# Pairing strands with an actinomycete protein

A β-strand with no neighbor poses a chemical problem: its backbone amides and carbonyls need hydrogen-bond partners, while the greasy side chains above and below it need cover from water. The target here, an unannotated protein from Actinomycetes (possibly just one domain of it), offers several such strands to a 64-residue minibinder.

Target sequence: MALGIIGSPELLFLDEPTTGFDPEARRSFWELIRTLKSEGTTILLTTHYLDEAQELADRVGVINNGKIIEIATPATLGGRNNAPAKVMWLENGISKELLTSNPTDEVIKLSKQFNGPIPELQVLRPNLEEIYLRMIGELK

Starting binder: GRIMKVDKETFKKLAERNKDFPLKDGDIFAFIYNPDNPEDEKEVFLNLIEMALEILEEIEEEEQ

Backbone model:
Amino acid sequence: MALGIIGSPELLFLDEPTTGFDPEARRSFWELIRTLKSEGTTILLTTHYLDEAQELADRVGVINNGKIIEIATPATLGGRNNAPAKVMWLENGISKELLTSNPTDEVIKLSKQFNGPIPELQVLRPNLEEIYLRMIGELK
Amino acid sequence: GRIMKVDKETFKKLAERNKDFPLKDGDIFAFIYNPDNPEDEKEVFLNLIEMALEILEEIEEEEQ
């Protein structure tokens, strides 16, 4: 991908700028974009890579069925900031999970069941991709 | 990937003229779409073209 940046542009439009990049090249490009932003450049980009939007964007606009259905920050898109957390762990070799609005309480309850660390404990908020898929009807 | 450069003065005029436009000075704004859905890919291109045309229209008005 040839990306011509000459001088310090005031507004930069980028259409799928990292398509075809290997992972290292993508991350190097992300650092360049962050540098341009810190120098005062305004940037509009399109992407279908949700990690790219999450890493770079101050705000995202979601297009679905030919329409912009929501404009939000990555943190608030689709109610992400209020989504229940998923608590996951192993219990007798069996994967367990639950959704909770209070993961601290659930982890405290779980800790009482185990002598020592809770096996493979994870507390996860939905990432931007999970929220996006819910919004367009591809994930429940 | 396509690139278009617009100076800040022209950008500010475009933002003032089109108050529904989501860009703010110093922001990174990302359109997210499903590349396997041709209608969504088309909508992304139409939004980019509309913005480009608005930028060109603003430049022409300044030259008058």
């Amino acid at each position: 991908m040839a990306l011509g940046i000459i001088g310090s542009p005031e507004l930069l439009f980028l259409d799928e700028p990292t398509t075809g990049f290997d992972p290292e090249a993508r991350r190097s490009f992300w650092e360049l974009i962050r540098t341009l932003k810190s120098e005062g450049t305004t940037i509009l980009l399109t992407t279908h890579y949700l990690d790219e939007a999450q890493e770079l964007a101050d705000r995202v606009g979601v297009i679905n069925n030919g329409k912009i259905i929501e404009i939000a920050t990555p943190a608030t898109l689709g109610g992400r900031n209020n989504a229940p957390a998923k608590v996951m762990w192993l219990e007798n070799g069996i994967s367990k999970e639950l959704l909770t609005s209070n993961p601290t309480d659930e982890v405290i309850k779980l800790s009482k069941q185990f002598n020592g660390p809770i096996p493979e404990l994870q507390v996860l908020r939905p990432n931007l991709e999970e929220i996006y898929l819910r919004m367009i009807g591809e994930l429940k | 990937g396509r690139i278009m450069k617009v100076d800040k003065e022209t950008f500010k005029k475009l933002a003032e003229r089109n108050k529904d436009f989501p860009l703010k000075d110093g922001d990174i704004f990302a359109f997210i779409y499903n590349p396997d859905n041709p209608e969504d890919e088309k909508e992304v291109f139409l939004n980019l073209i509309e913005m480009a045309l608005e930028i060109l229209e603003e430049i022409e008005e300044e030259e008058q």

The binder's first strand pairs with the target's Leu11 to Asp15. Its second, central strand, residues 28 to 33, runs between the target's Ile43 to Thr47 on one side and Arg59 to Ile63 on the other.

All structures and effects described here are computed, with predicted complexes scored at their interface, and none is measured. Each candidate makes substitutions in the binder and is compared with the reference, the best design so far.

## The central strand and its surroundings

Candidate 1 combines Ala30→Arg and Phe45→Tyr, and is disfavored by the calculation. The binder's Ala30 rests against target Leu45 and bonds through its backbone to Arg59 and Gly61, while its Phe45 has no steady partner. The new complex cannot be placed reliably. A long, charged arginine may fit poorly within the sheet, though either substitution could be responsible.

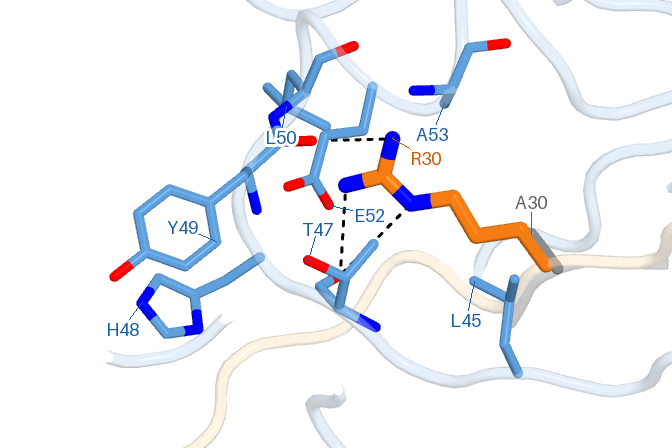
Ala30→Arg near target Leu45, Thr47 and Ala53, with the old side chain in gray, the new one in orange and target residues in blue. Only one of the repeated predictions is pictured each time, with dashes for its possible hydrogen bonds; only those that persist from model to model count as bonds in the text.

Candidate 2, Lys24→Glu, leaves predicted affinity about level. Both side chains lie against the target's Arg59. Reversing the charge might seem attractive beside an arginine, but no salt bridge appears.

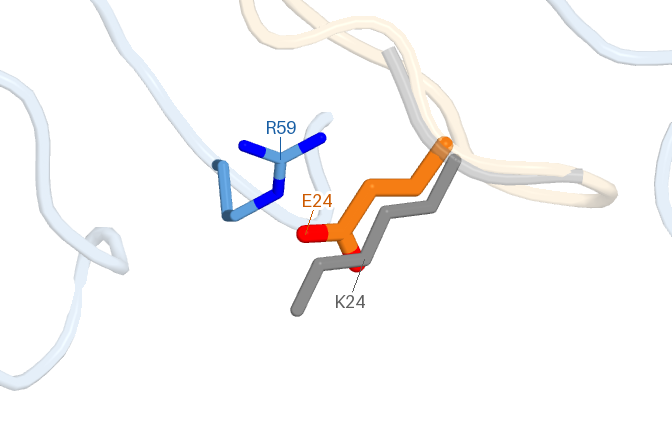
Lys24→Glu beside target Arg59.

With Glu43→Leu and Ile55→Met, candidate 3 is roughly tied by the score. In the binder's second helix, Leu43 keeps the glutamate's contact with target Gly66 but loses Ile63, and Met55 gives up the isoleucine's contact with Phe13. Neither lost contact appears essential.

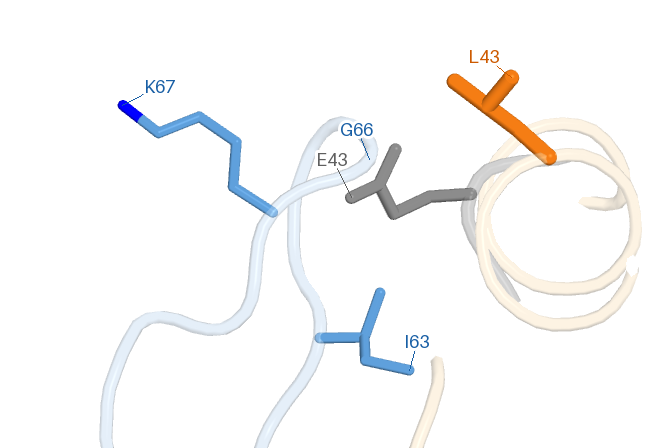
Glu43→Leu with target Ile63, Gly66 and Lys67.

Candidate 4 pairs Ile28→Val with Ile32→Glu and is expected to hurt. Binder Ile28 nestles among the target's Lys37, Ile43, Leu56 and Ala57, and Ile32 among Leu50, Ala53, Val60 and Tyr132. No dependable pose emerges afterward. Burying a carboxylate in that second, oily pocket is the likelier problem, since it must shed water with little in return.

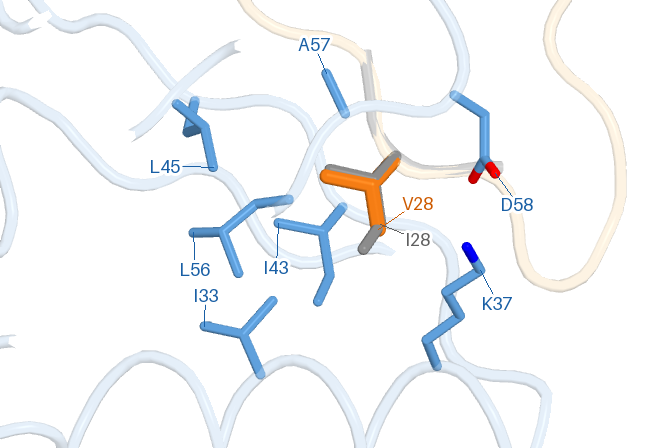
Ile28→Val among target Lys37, Ile43, Leu56 and Ala57.

## The amino-terminal flank

Candidate 5 carries Ile3→Leu and Phe11→Ser, and the calculation is largely indifferent. Binder Ile3 had touched target Leu3, and binder Phe11 had covered Leu11 and Thr42. Neither replacement holds a steady contact, which suggests that this flank has some slack.

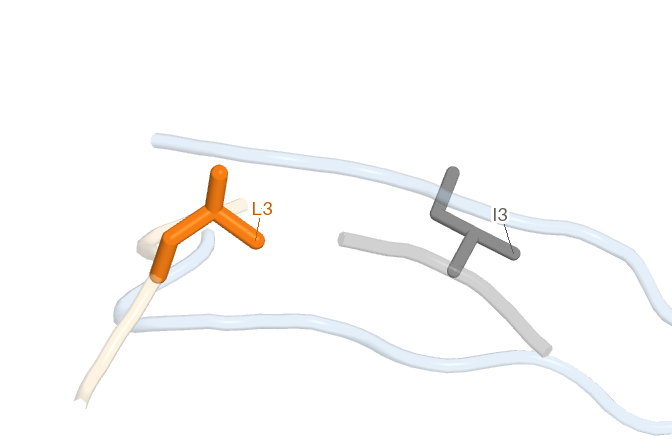
Ile3→Leu, with the old binder laid onto the new pose and no target residue near enough to draw.

## The two faces of the shared sheet

Asp7→Leu, Ile28→Val and Phe31→Leu make up candidate 6, whose predicted affinity is essentially unchanged. Binder residue 7 goes from grazing target Glu10 to leaning on Leu11. Val28 keeps the isoleucine's partners, strengthening the suspicion against Glu32 in candidate 4. Leu31 retains its backbone bonds and target Thr46, but trades Leu44, Ile63 and Ile68 for Gly61.

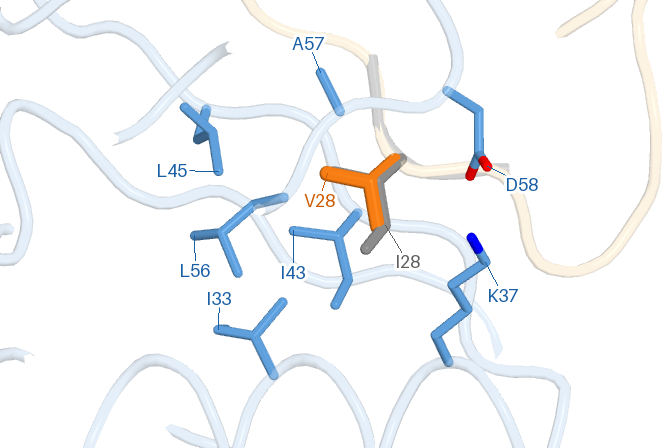
Ile28→Val with target Ile43, Leu45, Leu56 and Ala57.

Candidate 7, Phe29→Leu with Phe31→Leu, is strongly favored by the calculation and becomes the reference. These binder side chains are neighbors on one face of the strand. Leu29 keeps the target's Leu44, Arg59 and Val60 while releasing Gly61 and Ile71. Leu31 now reaches Gly61 as well as the phenylalanine's partners, Leu44, Thr46, Ile63 and Ile68.

Two leucines may settle into this space more comfortably than two rigid rings. Leu31 brought no clear gain in candidate 6, so the benefit could lie in Leu29 or in the pairing.

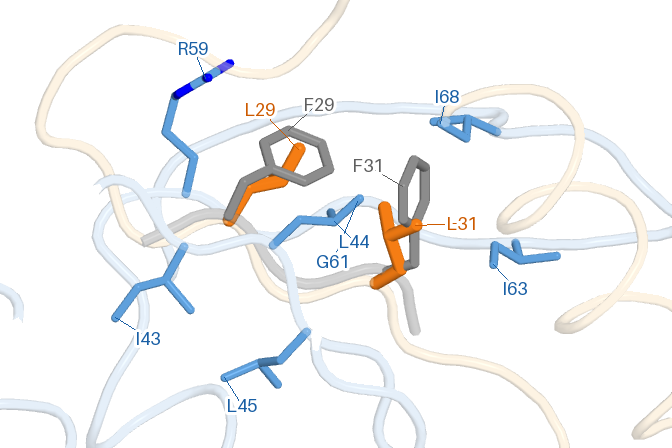
Phe29→Leu and Phe31→Leu against target Leu44, Arg59, Gly61, Ile63 and Ile68.

Candidate 8 tries Asp7→Lys and Ile32→Val, which together are expected neither to help nor to hurt. Binder residue 7 stays marginal, brushing target Glu10 in place of Pro9. Val32 preserves the contacts with Leu50, Val60, Val62 and Tyr132, so this pocket seems to accept a smaller branched hydrocarbon.

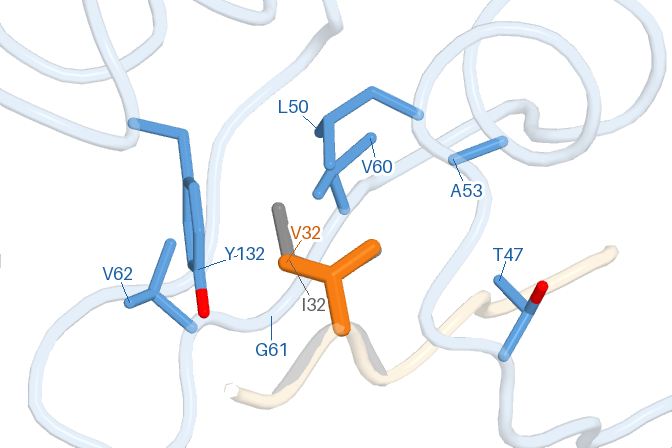
Ile32→Val with target Leu50, Val60, Val62 and Tyr132.

Leu23→Val, Leu31→Tyr and Ile32→Pro make candidate 9 far inferior by the score. The binder's Leu23 had covered target Leu11 and Thr42 to Leu44, while residues 31 and 32 had bonded to the strands on either side. The model now finds no convincing arrangement. Proline lacks the amide hydrogen needed for strand pairing, and tyrosine may crowd the leucine's site, but their effects cannot be separated.

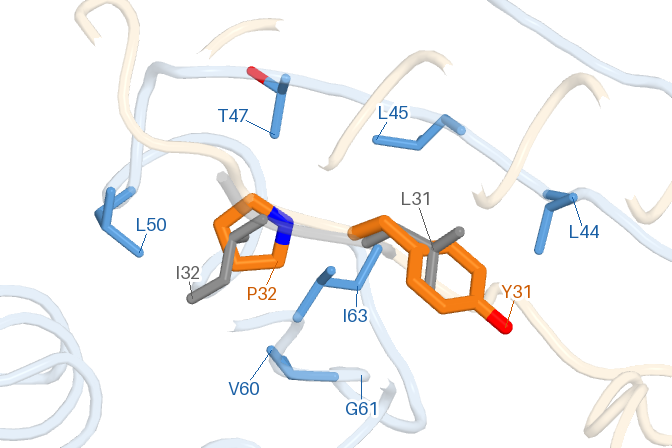
Leu31→Tyr and Ile32→Pro near target Leu44, Leu45, Val60, Gly61 and Ile63.

## The two ends of the central strand

In candidate 10, Lys24→Gln, predicted affinity falls. Glutamine still lies against target Arg59 and removes a pairing of like charges, which ought to be welcome. Elsewhere, binder Glu41 loses a hydrogen bond to target Thr46. Since glutamate at position 24 was neutral in the starting design, the local contacts offer no clear explanation.

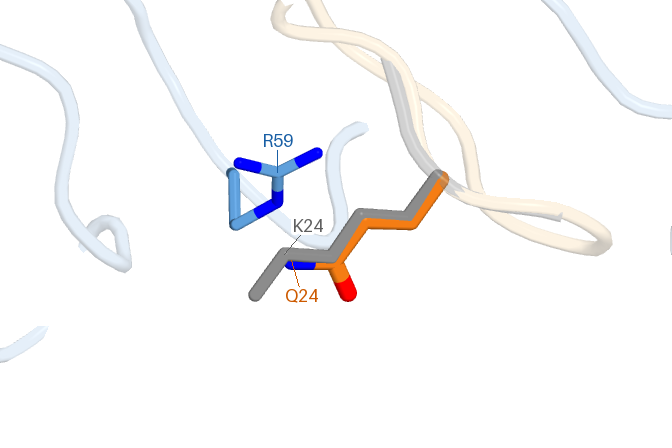
Lys24→Gln next to target Arg59.

Candidate 11 joins Ile28→Tyr to Tyr33→Gly and is disfavored by the calculation. Binder Tyr28 adds the target's Ile33 and Leu45 to the isoleucine's partners. Gly33, however, abandons the ring's packing against Glu16, Thr47, His48 and Ile63, and its hydrogen bond to Glu16. The lost cover and a floppier strand may outweigh the additions, or Tyr28 may itself be too large.

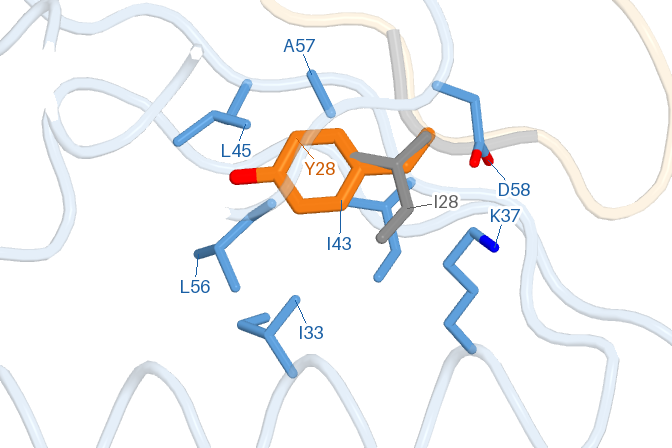
Ile28→Tyr among target Ile33, Lys37, Ile43, Leu45 and Leu56.

Candidate 12, Tyr33→Phe alone, is superior by the score and takes over as the reference. Removing the hydroxyl costs the hydrogen bond to target Glu16, but the ring keeps its packing partners and adds Thr46, and the backbone now bonds to Thr47. The ring's fit apparently matters more than that polar contact.

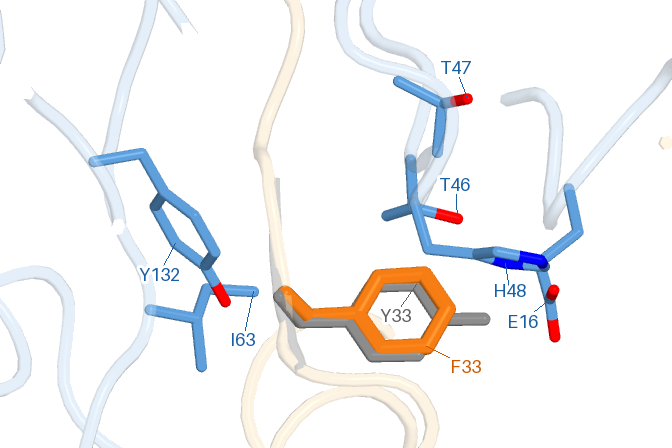
Tyr33→Phe with target Glu16, Thr46, Thr47, His48 and Ile63.

## The sheet and the helices beside it

Candidate 13 brings Ala30→Tyr, Phe45→His and Leu48→Ala, and predicted affinity falls sharply. Binder Tyr30 reaches beyond the alanine's partners, target Leu45 and Ala53, to Thr47, Leu56 and Ala57, and hydrogen-bonds to Glu52. The binder's Phe45, which in this reference covers target Phe13, Leu14, Leu44 and Thr46, gives way to a histidine bonding with Asp15 and Glu16. Residue 48 makes only glancing contact either way.

More hydrogen bonds evidently do not ensure a better design. Crowding at position 30 and lost hydrophobic cover at 45 are both plausible causes.

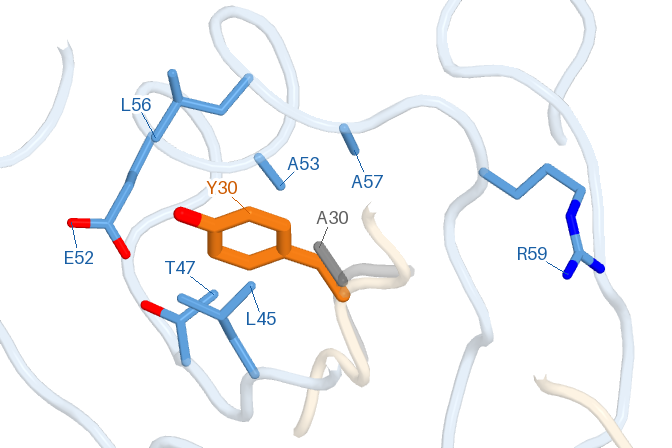
Ala30→Tyr with target Leu45, Thr47, Glu52, Ala53 and Leu56.

Candidate 14, with Phe11→His, Leu31→Gln and Leu48→Tyr, is expected to hurt badly. Its pose is too uncertain for contacts to be read. Binder Phe11 was dispensable in candidate 5, and Leu48 only skims the target. Suspicion therefore falls on Gln31, a polar amide where leucine met target Leu44, Ile63 and Ile68, although a bulky Tyr48 could also interfere.

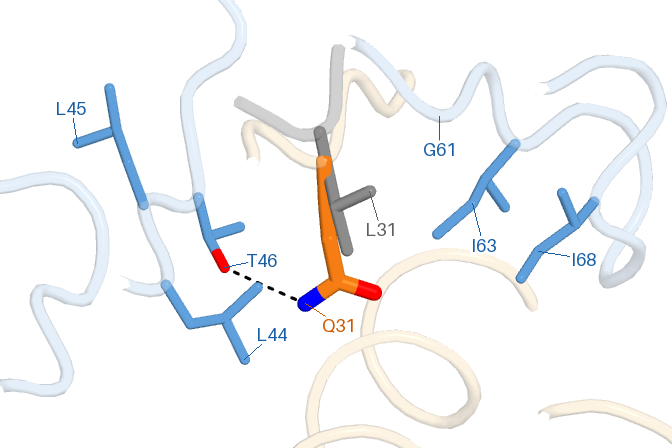
Leu31→Gln amid target Leu44, Thr46, Ile63 and Ile68.

Candidate 15, Val44→Tyr plus Leu46→Tyr, is favored by the calculation, and both substitutions carry forward. Binder Tyr44 keeps only target Ile68 from the valine's partners, dropping Ile63, Gly66 and Lys67. Tyr46 grazes Asp15, where leucine had no steady contact. The binder's first strand also shifts register, but a similar shift occurred in candidate 13, so the contacts leave this gain unexplained.

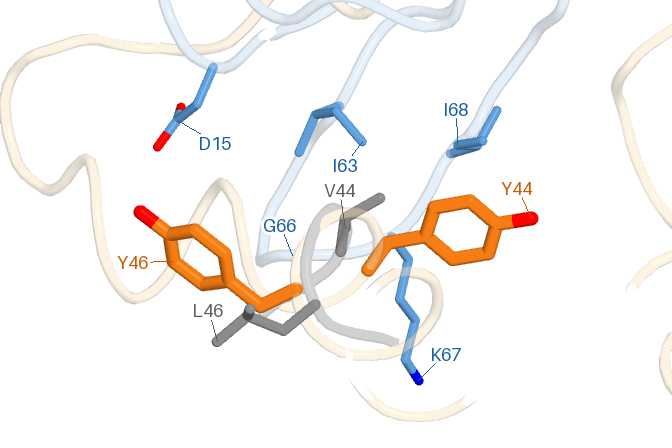
Val44→Tyr and Leu46→Tyr with target Asp15, Ile63, Gly66 and Ile68.

With Ala15→Lys, Asp40→Glu and Tyr44→Ile, predicted affinity rises, and candidate 16 becomes the reference. Locally, little changes: binder residue 15 stays clear of the target, 40 still brushes Gly66, and 44 still meets Ile68. Elsewhere, binder Leu14 gains target Phe13, and Phe21 gains Leu44 and Ile68, while Leu23 loses Leu11 and Thr42. The benefit may come from this repacking.

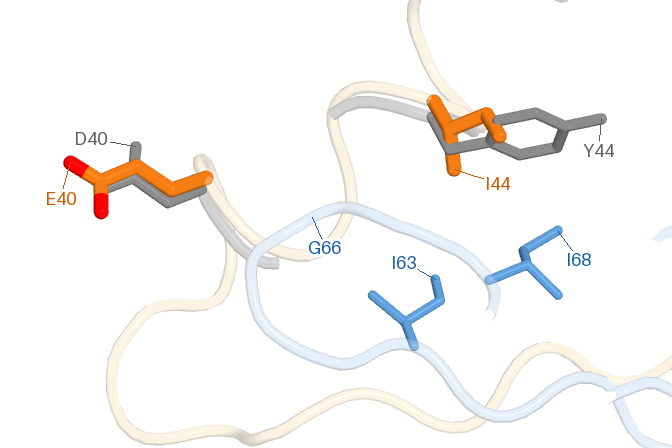
Tyr44→Ile and Asp40→Glu near target Ile63, Gly66 and Ile68.

## The first strand and the loop

Candidate 17, Met4→Phe with Asp27→Glu, is about even by the score. Binder Phe4 keeps the methionine's backbone bond and packing with target Phe13. Glu27 preserves the backbone bond to Ile43 and the salt bridge to Arg59, and no longer has its charge close to Asp58. Both replacements largely repeat their predecessors' jobs.

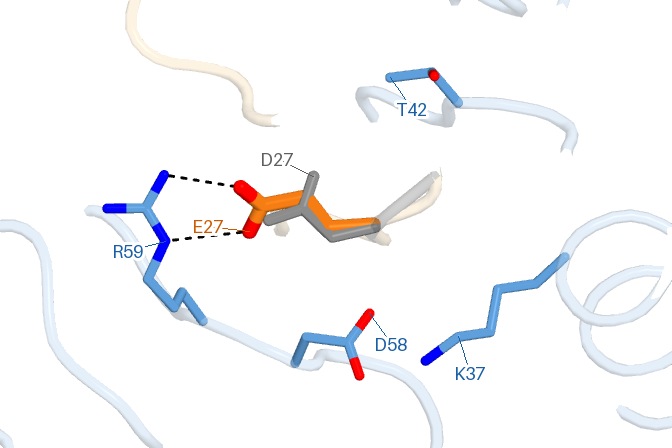
Asp27→Glu beside target Asp58 and Arg59.

## The interface as a whole

The best design is candidate 16, which is far superior to the start by the score and has a confidently predicted interface. It carries Ala15→Lys, Phe29→Leu, Phe31→Leu, Tyr33→Phe, Asp40→Glu, Val44→Ile and Leu46→Tyr.

Final binder: GRIMKVDKETFKKLKERNKDFPLKDGDILALIFNPDNPEEEKEIFYNLIEMALEILEEIEEEEQ

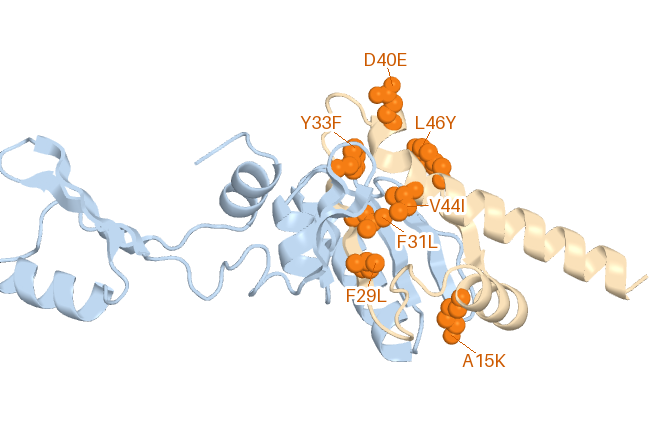
The final complex, with the target in pale blue, the binder in pale orange and side chains that differ from the start as orange spheres.

The predictions favor a binder whose residues 28 to 33 form an unbroken, hydrophobic strand bonded to the target on both edges. They prefer leucines together at 29 and 31 over target Leu44, alanine at 30, isoleucine or valine at 28 and 32, and phenylalanine at 33 against Thr47 and His48.

Around that core, the favored design pairs its first strand with target Leu11 to Asp15 and sets an acidic residue 27 against Arg59. Its second helix lays Phe45 over target Phe13 and Leu44, rests Ile44 on Ile68, and meets the acidic Asp15 and Glu16 with Lys42 and Tyr46.

Binder positions 3, 4, 7 and 11 appear more forgiving. The calculation disfavors glutamine at 24 and, though only tested alongside other substitutions, bulk at 30, tyrosine or glutamine at 31, charge or proline at 32, and glycine at 33.